Redesigning a Nanobody Against a Barstar Family Protein

The target is a barstar family protein from Nocardioides, and the sequence used here may be one domain of it. The binding site combines helix, strand and loop residues, mixing acidic side chains with a tryptophan, a tyrosine and several smaller residues.

Target sequence: MSGLAALLAGHTPPGVYQWHNAAPAADVQHAVEHAGWTFRYLDGWTLEDQESFLKSAAACLDADPPSDVESLADCLGGLEVGDHGMVLLWDGWSPLCRQDEGTFRKAVEVFRRRATASEGGPLAVVLRGEGPEIDLEELPIKH

Starting nanobody: QVQLQESGGGLVQAGGSLRLSCAASGNTDSINTMGWYRQAPGKEREFVAAINREGGTGYADSVKGRFTISRDNAKNTVYLQMNSLKPEDTAVYYCASIRNGYWGQGTQVTVSS

The predicted pose of the binder on its target:
Amino acid sequence: MSGLAALLAGHTPPGVYQWHNAAPAADVQHAVEHAGWTFRYLDGWTLEDQESFLKSAAACLDADPPSDVESLADCLGGLEVGDHGMVLLWDGWSPLCRQDEGTFRKAVEVFRRRATASEGGPLAVVLRGEGPEIDLEELPIKH
Amino acid sequence: QVQLQESGGGLVQAGGSLRLSCAASGNTDSINTMGWYRQAPGKEREFVAAINREGGTGYADSVKGRFTISRDNAKNTVYLQMNSLKPEDTAVYYCASIRNGYWGQGTQVTVSS
């Protein structure tokens, strides 16, 4: 049983998680949408600095790029997450983490703040890929 | 629905260079980010480099400055120029369509000391 299945079944609180799974993102998208959740995909493998990250993250959220990472919170505040919530899959987080750790840490904080907010609906941000040790919980499996 | 074929692997002395190619065929219109991964015996497959359709690139720390990824969208081909090769670079190199999960069969690169 995967952590994704537990999340989609409503057993996992909104949050920012890491996930060690090899399924293609297109298959993940199909599973998420079939369960009635909204899916967004952030392709992070070519994102090594703040500018490229903000451009891609904003595009992923159908928003104009903000000027800084804190202003990404405005993009997140405007999300339409649908009836069940949204899964944002961030593949390839480690280039940003390695090359611009400050931007990476701020981005995770902004995502966590939105994911745990009482307004705007459920958001789960899932970081996938190899990289340095990071202080994020693995997507939990059903107990 | 997409097939990926690597070529250009071989045996090279430390300090040398190789250029890998990855030709994509089939329904390639939906492919954006292409990448190279490698796997040495007894180790997990690891990320090497990626390039998106717009030409943006990303590299693993172990290869940055030595390897260059490029693409020719007209030929649906991605390249990995590998310079200053080290014995630690010895592995099977795989081309991948990162989002869609298409993988090539791999090409062996062996770097002798």
């Amino acid at each position: 049983m995967s952590g994704l299945a537990a999340l989609l079944a409503g057993h996992t609180p909104p949050g920012v998680y890491q996930w060690h799974n090899a399924a293609p993102a297109a298959d993940v998208q199909h599973a998420v949408e079939h369960a009635g959740w909204t899916f967004r995909y952030l392709d992070g493998w070519t994102l090594e600095d703040q500018e490229s990250f903000l451009k891609s993250a904003a595009a992923c959220l159908d928003a104009d790029p903000p000027s800084d990472v804190e202003s990404l919170a405005d993009c997140l505040g405007g999300l339409e997450v649908g009836d069940h919530g949204m899964v944002l899959l961030w593949d390839g987080w480690s280039p940003l983490c390695r090359q611009d750790e400050g931007t990476f840490r701020k981005a995770v904080e902004v995502f966590r703040r939105r994911a745990t907010a009482s307004e705007g609906g459920p958001l789960a941000v899932v970081l996938r890929g190899e990289g340095p040790e990071i202080d994020l919980e693995e997507l939990p499996i059903k107990h | 629905q997409v097939q990926l074929q690597e070529s250009g692997g071989g045996l090279v002395q430390a300090g040398g260079s190789l250029r890998l190619s990855c030709a994509a065929s089939g329904n390639t219109d939906s492919i954006n980010t292409m990448g190279w991964y490698r796997q040495a015996p007894g180790k997990e497959r690891e990320f090497v480099a990626a390039i998106n359709r717009e030409g943006g690139t990303g590299y693993a720390d172990s290869v940055k400055g030595r390897f260059t990824i490029s693409r020719d969208n007209a030929k649906n081909t991605v390249y990995l120029q590998m310079n200053s090769l080290k014995p630690e670079d010895t592995a099977v190199y795989y081309c991948a369509s990162i989002r869609n999960g298409y993988w090539g069969q791999g090409t062996q690169v062996t770097v002798s000391s």

All structures and binding changes described here are predictions of a computational model, not experimental observations. Residues are numbered sequentially along each chain rather than by an antibody scheme.

The starting nanobody uses all three of its binding loops, the CDRs. In CDR1, Thr33 hydrogen-bonds to target Asp43. In CDR2, Asn52 and Tyr59 hydrogen-bond to target Thr46 and Glu48, respectively. In CDR3, Arg99 rests on target Tyr41, while Ile98 joins framework residues Phe47 and Ala50 around target Trp45. Each design is made from, and compared with, the best one so far, called the reference. Replacements are always in the nanobody.

Design 1, Arg99Pro, is strongly disfavored by the calculation. Besides covering target Tyr41, Arg99 hydrogen-bonds to target Gln29 and pairs its backbone with that of target Ala25 and Ala26. With proline, the model finds no reliable binding arrangement. Proline lacks both a backbone NH and arginine's reach, which may make it a poor fit in this setting.

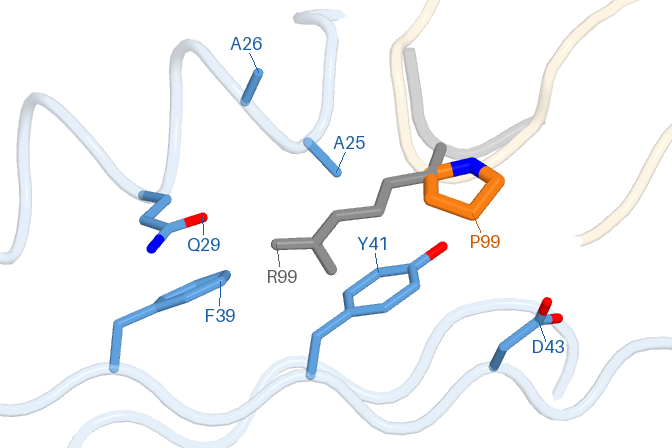
Arg99Pro near target Ala25, Ala26, Gln29 and Tyr41, with the old side chain gray, the new one orange and target residues blue. Throughout, dashed lines are the polar contacts of just the one model drawn; some don't hold up in repeat predictions, and the text doesn't count them.

Design 2, Glu54Asp + Gly56Lys, is predicted to weaken binding. In the reference, Glu54 has no lasting partner and Gly56 only grazes target Thr46. The variant cannot be placed with confidence, a result these sparse CDR2 contacts do not explain.

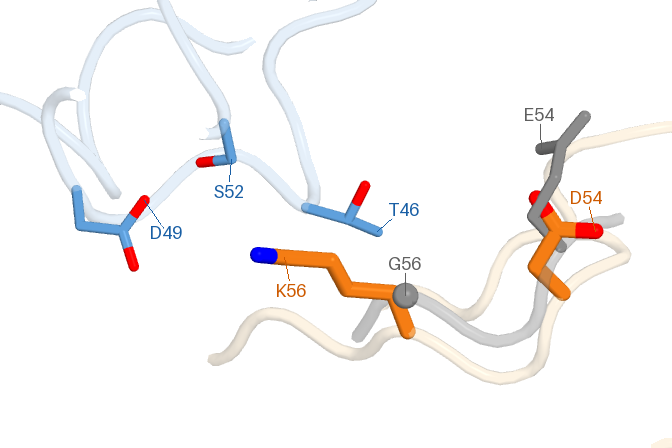
Gly56Lys and Glu54Asp with target Thr46, Asp49 and Ser52.

Design 3 combines Gly56His + Thr57His + Tyr59His + Gly101Ile, and the calculation strongly disfavors it. Tyr59 has a backbone hydrogen bond with target Glu48, while the other three lie lightly against target Thr46, Glu48 or Pro24. No dependable complex emerges. Three histidines close together might disturb CDR2, but no single replacement can be blamed.

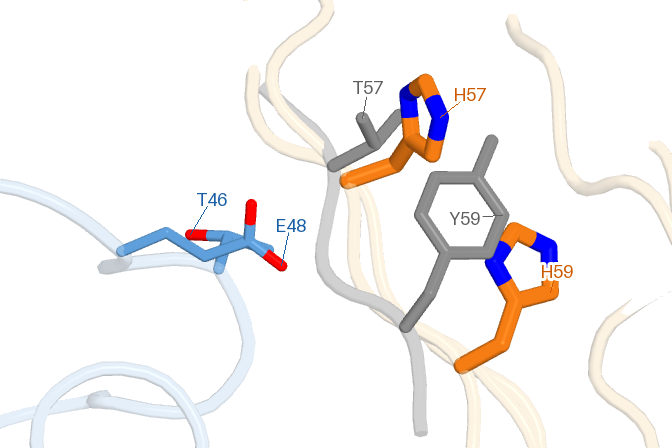
Thr57His and Tyr59His beside target Thr46 and Glu48.

Design 4, Thr33Ser, is predicted to weaken binding greatly. Threonine both hydrogen-bonds to target Asp43 and presses against it. Serine keeps the hydroxyl and gives up only a methyl group, yet the nanobody's placement becomes uncertain. In this background, the methyl may supply useful packing or help orient the hydroxyl.

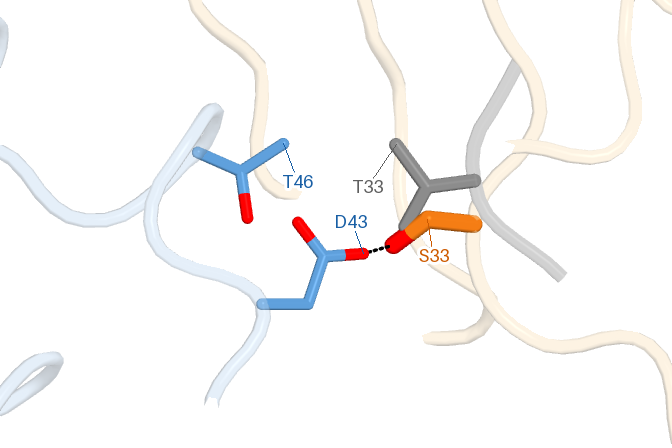
Thr33Ser beside target Asp43 and Thr46.

Design 5, Ile31Leu + Arg53Glu + Ile98Arg + Asn100Leu, is favored by the calculation. Positions 31 and 53 have no stable contact before or after, and position 100 still just brushes target Pro24 and Ala26. The nanobody's new Arg98 lies against target Trp45 as isoleucine does, a role suited to arginine's long chain and flat end, and Arg99 gains packing on target Ala25.

There are apparent costs: nanobody Arg98 approaches the similarly charged target Arg128, and framework Asp61 loses a salt bridge to the target's own Arg98. The contacts thus give no clear account of the gain. All four replacements carry forward in the new reference.

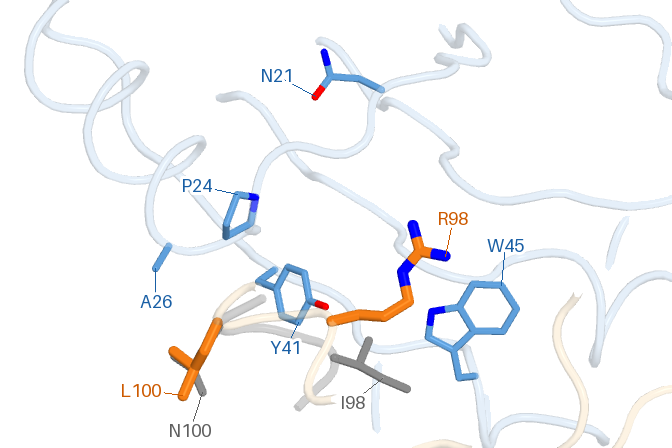
Ile98Arg and Asn100Leu with target Pro24, Ala26, Tyr41 and Trp45.

Design 6 adds Asn32Asp + Gly56Arg and is predicted to strengthen binding. Where glycine scarcely reaches target Thr46, Arg56 lies across both target Thr46 and Ser52. Nanobody Arg98 also gains a salt bridge to target Glu130, although Asn52 loses its hydrogen bond to target Thr46. Position 32, previously without a steady partner, now puts a negative charge near target Asp43. The arginine therefore seems the likelier source of the gain, though neither replacement is tested alone. This design becomes the reference.

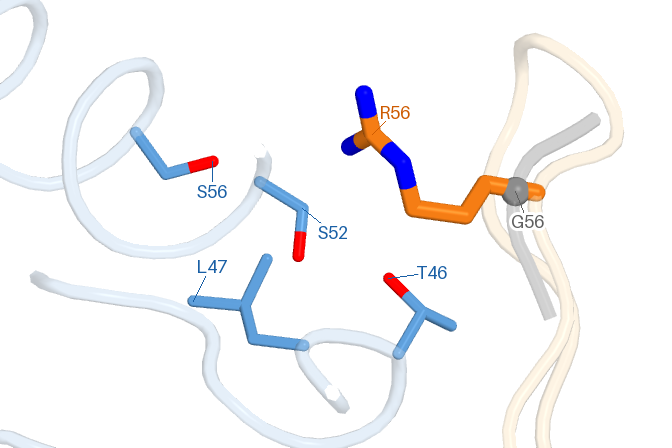
Gly56Arg with target Thr46, Leu47, Ser52 and Ser56.

For design 7, Thr33His + Glu54Asp, the model predicts much weaker binding. Glu54 has no regular contact, whereas Thr33 sits directly on target Asp43, and the variant has no trustworthy placement. Histidine can form hydrogen bonds, but its ring may be too large for the space threonine occupies.

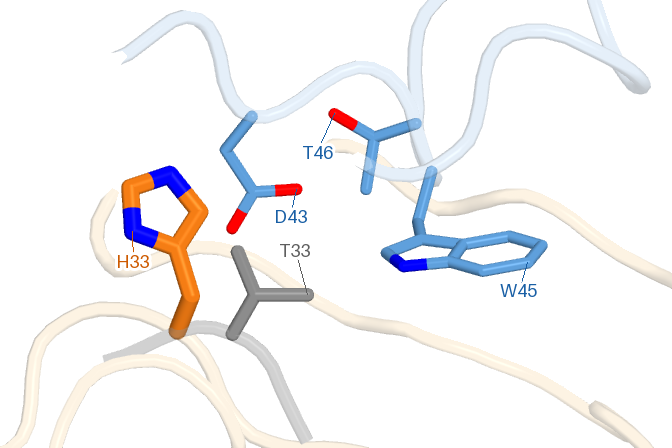
Thr33His with target Asp43, Trp45 and Thr46.

Design 8, Thr57Val + Gly58Ala + Arg99Thr + Leu100Ile, is heavily disfavored by the calculation. Three of the original residues make only glancing contacts, but Arg99 pairs with the backbone of target Ala25 and packs against target Ala25 and Tyr41. No convincing complex is found. Shortening residue 99 is a plausible cause, though the other replacements may contribute.

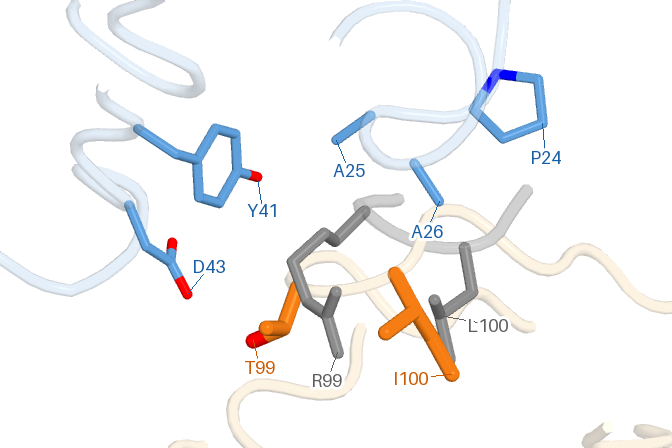
Arg99Thr and Leu100Ile near target Pro24, Ala25, Ala26 and Tyr41.

Design 9 tries Arg99Pro on the current reference and is predicted to weaken binding sharply. Proline still meets target Tyr41, but the backbone bond and packing with target Ala25 disappear and the nanobody shifts. Its Glu54 and Arg56 form salt bridges to target Lys55 and Asp49, and Glu44 reaches target Ala22. In exchange, Thr33 and Phe47 lose hydrogen bonds to target Asp43 and Glu130, and Ala50 leaves target Trp45. The new contacts apparently do not make up for the lost ones.

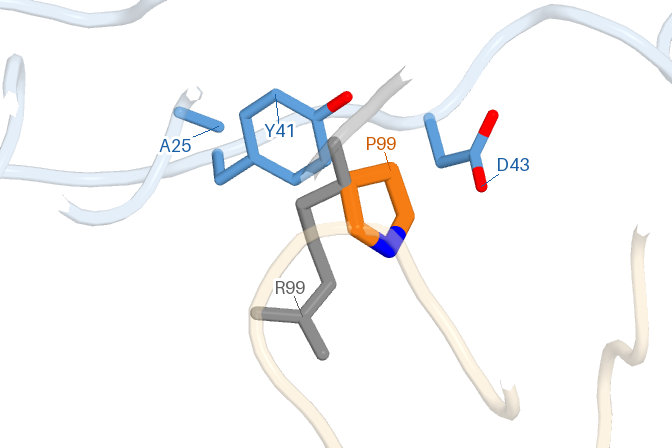
Arg99Pro with target Ala25, Tyr41 and Asp43.

Design 10 pairs Thr33His + Arg56Lys, and the calculation strongly disfavors it. The replacements affect both the hydrogen bond to target Asp43 and the packing on target Thr46 and Ser52, leaving the binding mode unresolved. Lysine keeps arginine's charge without its flat guanidinium group. However, histidine at 33 also appears in design 7, so the lysine need not be responsible.

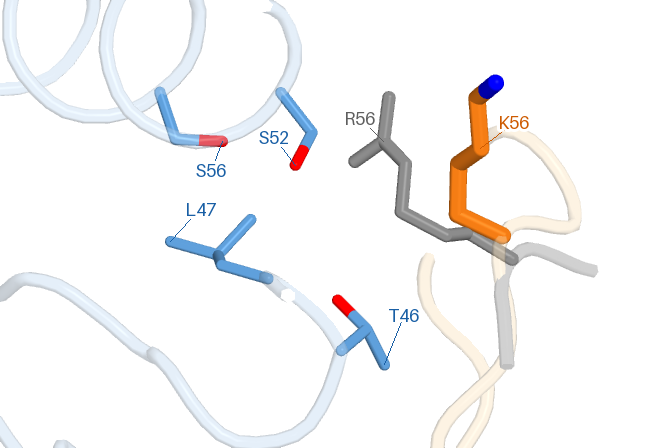
Arg56Lys with target Thr46, Leu47, Ser52 and Ser56.

Design 11, Tyr59Phe + Arg99Val + Leu100Val + Gly101Tyr, is predicted to weaken binding by a wide margin. The bond between Tyr59 and target Glu48 involves backbone, and Leu100 and Gly101 only skim the surface around target Pro24. The model cannot settle on a placement for the variant. As in design 8, a short branched residue at 99 may cover target Ala25 and Tyr41 poorly, though the added bulk at 101 could also matter.

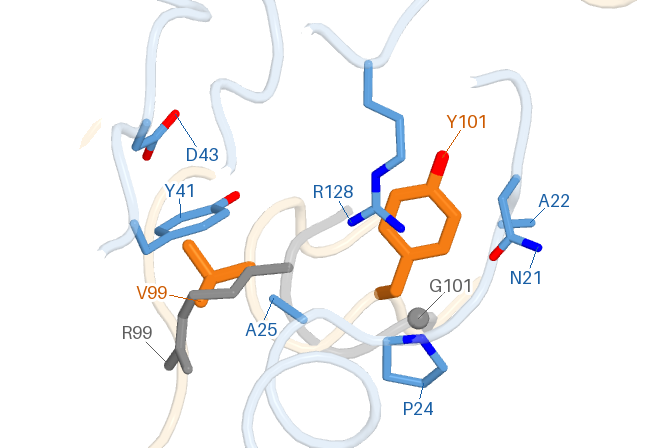
Arg99Val and Gly101Tyr near target Pro24, Ala25, Tyr41 and Arg128.

Design 12, Asn52Leu + Gly101Leu, is strongly disfavored by the calculation. In the reference these residues make marginal contact with target Thr46 and Pro24, respectively, and with two leucines there is no reliable complex. A light contact does not guarantee room for a hydrophobic side chain, and glycine may also permit a loop shape that leucine resists.

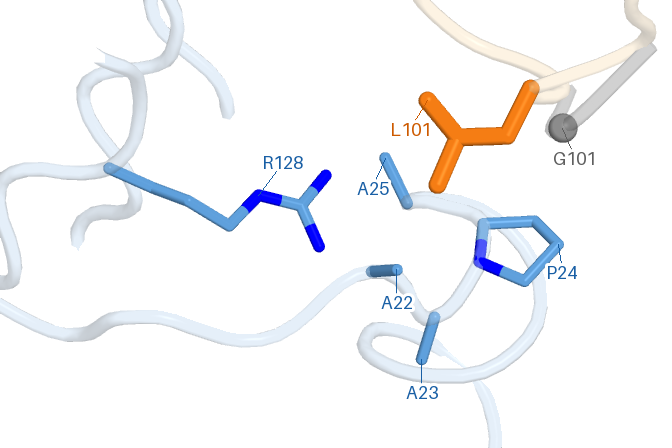
Gly101Leu, overlaid on the reference pose, near target Ala22, Pro24, Ala25 and Arg128.

Design 13, Asp29Phe + Thr33Ser + Arg99Pro + Leu100Ser, leaves predicted binding about unchanged. Ser33 keeps the hydrogen bond to target Asp43 without the packing, Pro99 keeps target Tyr41 but not Ala25, and Ser100 grazes target Ala26. Position 29 has no steady contact in either form. The nanobody shifts, gaining contacts with target Ala22, Lys55 and Tyr41 while losing others with target Trp45, Thr46 and Glu130.

Thr33Ser and Arg99Pro are each strongly disfavored alone, and the contacts do not explain why this combination tolerates them. Their effects appear to depend on the surrounding sequence. Design 6 remains the reference.

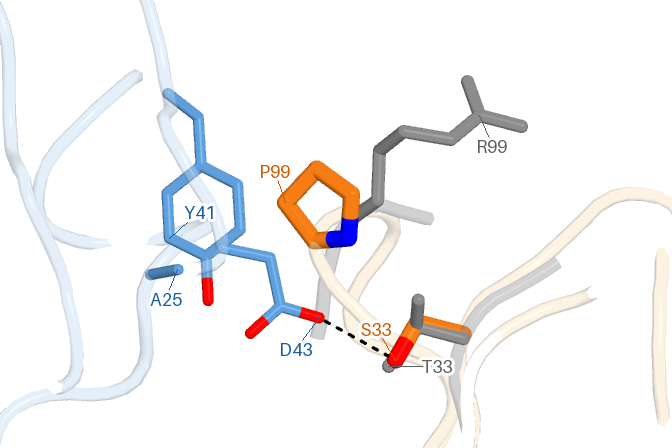
Arg99Pro and Thr33Ser with target Ala25, Tyr41 and Asp43, the reference nanobody overlaid on the new pose.

Design 14, Arg56Gln + Leu100Lys, is predicted to weaken binding. Gln56 hardly reaches target Thr46 and gives up the packing on target Ser52, while Lys100 stays peripheral, near target Pro24. The salt bridge from nanobody Arg98 to target Glu130 is also lost. This reverses the contact gains of design 6 and suggests that arginine's reach matters at 56, although the lysine may share responsibility.

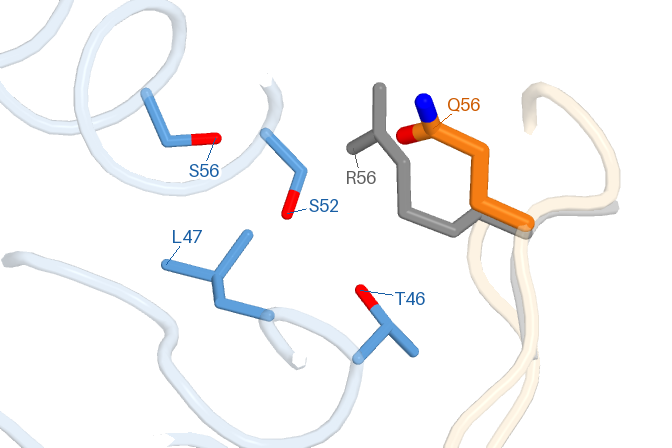
Arg56Gln with target Thr46, Leu47, Ser52 and Ser56.

Design 15 makes the single replacement Gly58Ile, which the calculation favors. Glycine makes only faint contact with target Trp45, Thr46 and Glu48, whereas isoleucine packs against target Thr46, Glu48 and Pro95. Its branched hydrocarbon probably fills space beside the proline ring and the nonpolar parts of the other two residues.

The neighbors adjust as well. Thr33 gains a backbone hydrogen bond with target Asp43 and packing on target Trp45, and Asn52 settles against target Thr46. Framework Phe47 and Ala50 release target Trp45, and Phe47 loses its bond to target Glu130. Ile58 is kept in the new reference.

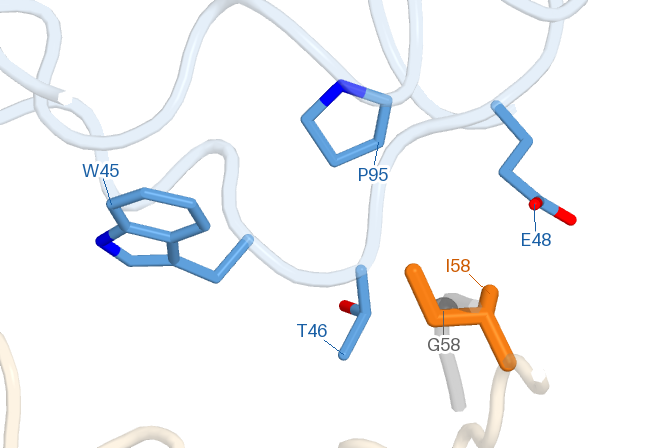
Gly58Ile with target Trp45, Thr46, Glu48 and Pro95.

Design 16, Asp32Phe + Ile58Phe + Arg98Met + Leu100Phe, is predicted to weaken binding greatly. It removes the negative charge near target Asp43, but methionine cannot form the salt bridge to target Glu130, and phenylalanine may overfill the space beside target Pro95. Leu100 has just a slight contact with target Pro24 to lose. The modelled complex is too uncertain to separate these effects.

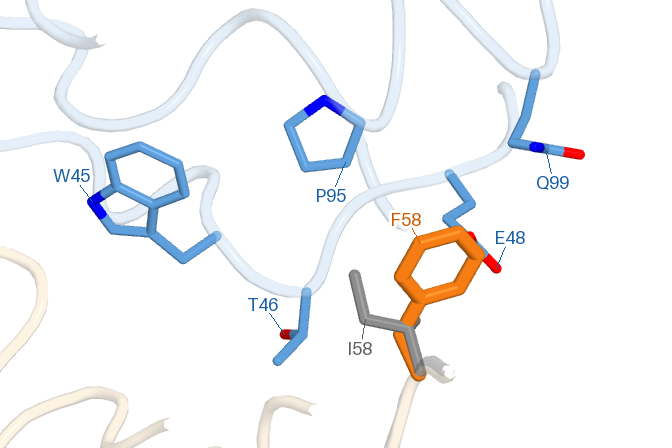
Ile58Phe, overlaid on the reference pose, with target Trp45, Thr46, Glu48 and Pro95.

Design 17 joins Thr33His + Arg99Pro and is strongly disfavored by the calculation. Thr33 now engages target Asp43 and Trp45, while Arg99 holds target Ala25 and Tyr41. The variant has no credible placement, plausibly because two anchoring points are disturbed at once.

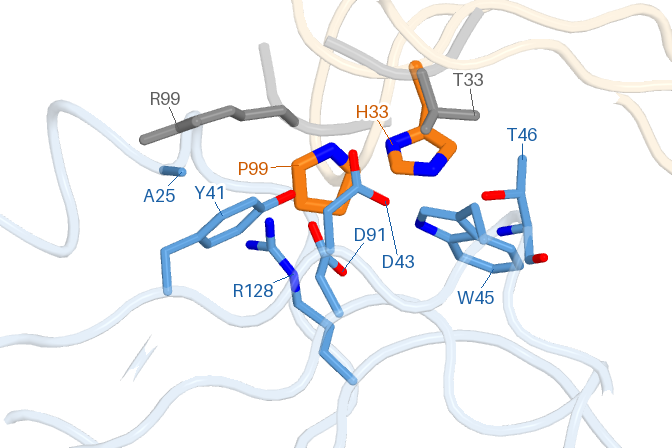
Arg99Pro and Thr33His, overlaid on the reference pose, with target Ala25, Tyr41, Asp43 and Trp45.

For design 18, Ile51Thr + Asn52Arg + Arg56Lys + Ile58Tyr, the prediction is much weaker binding. Ile51 lies at the fringe of target Thr46, and the other three residues all pack against it, with Arg56 also hydrogen-bonding to its backbone. The model cannot position the variant reliably. Larger side chains at 52 and 58 may crowd this cluster, but no replacement is isolated.

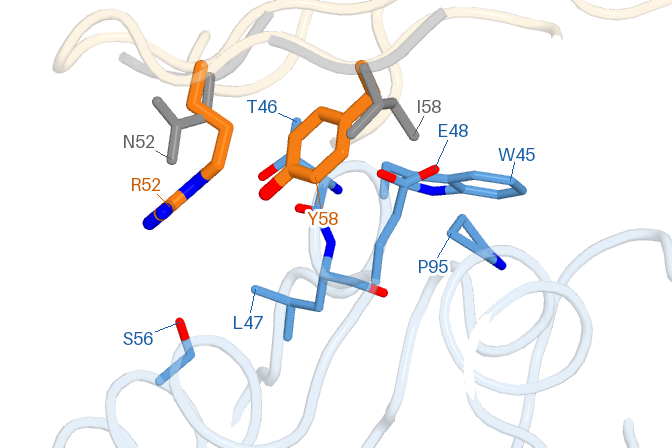
Ile58Tyr and Asn52Arg, overlaid on the reference pose, with target Trp45, Thr46, Glu48 and Pro95.

The best design overall is design 15, which carries Ile31Leu + Asn32Asp + Arg53Glu + Gly56Arg + Gly58Ile + Ile98Arg + Asn100Leu. Its interface is modelled with confidence, and it is predicted to bind much more strongly than the starting nanobody.

Final nanobody: QVQLQESGGGLVQAGGSLRLSCAASGNTDSLDTMGWYRQAPGKEREFVAAINEEGRTIYADSVKGRFTISRDNAKNTVYLQMNSLKPEDTAVYYCASRRLGYWGQGTQVTVSS

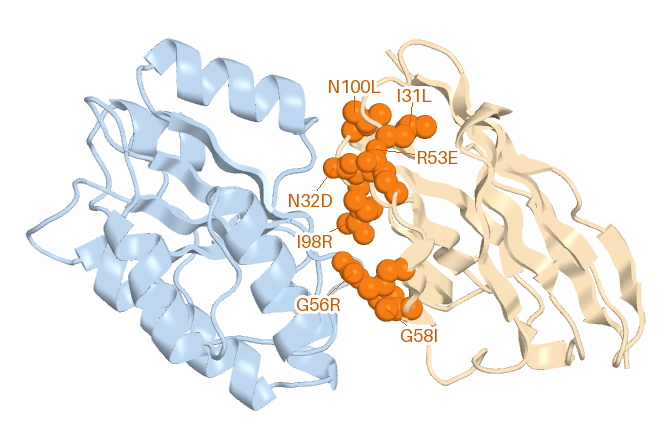
The whole final complex, with the target pale blue, the nanobody pale orange and side chains that differ from the start as orange spheres.

Against this target, the predictions favor a nanobody that surrounds the target segment from Tyr41 to Glu48 with all three loops. In CDR1 they favor threonine at 33, small and able to hydrogen-bond to target Asp43 while touching target Trp45. In CDR2 they favor Asn52 and a long arginine at 56 around target Thr46, together with a branched aliphatic residue at 58 against target Pro95. Isoleucine there is the only gain traced to one replacement. In CDR3 they favor arginine at 98, which combines packing on target Trp45 with a salt bridge to target Glu130, and arginine at 99, which meets the backbone of target Ala25 and covers target Tyr41.

The predictions argue against serine at 33 or proline at 99 as single replacements, although one combination tolerates both. Designs with histidine at 33, lysine or glutamine at 56, an aromatic ring at 58, a short branched residue at 99 or a bulky one at 101 are also disfavored, with the caution that each of these is seen only alongside other replacements.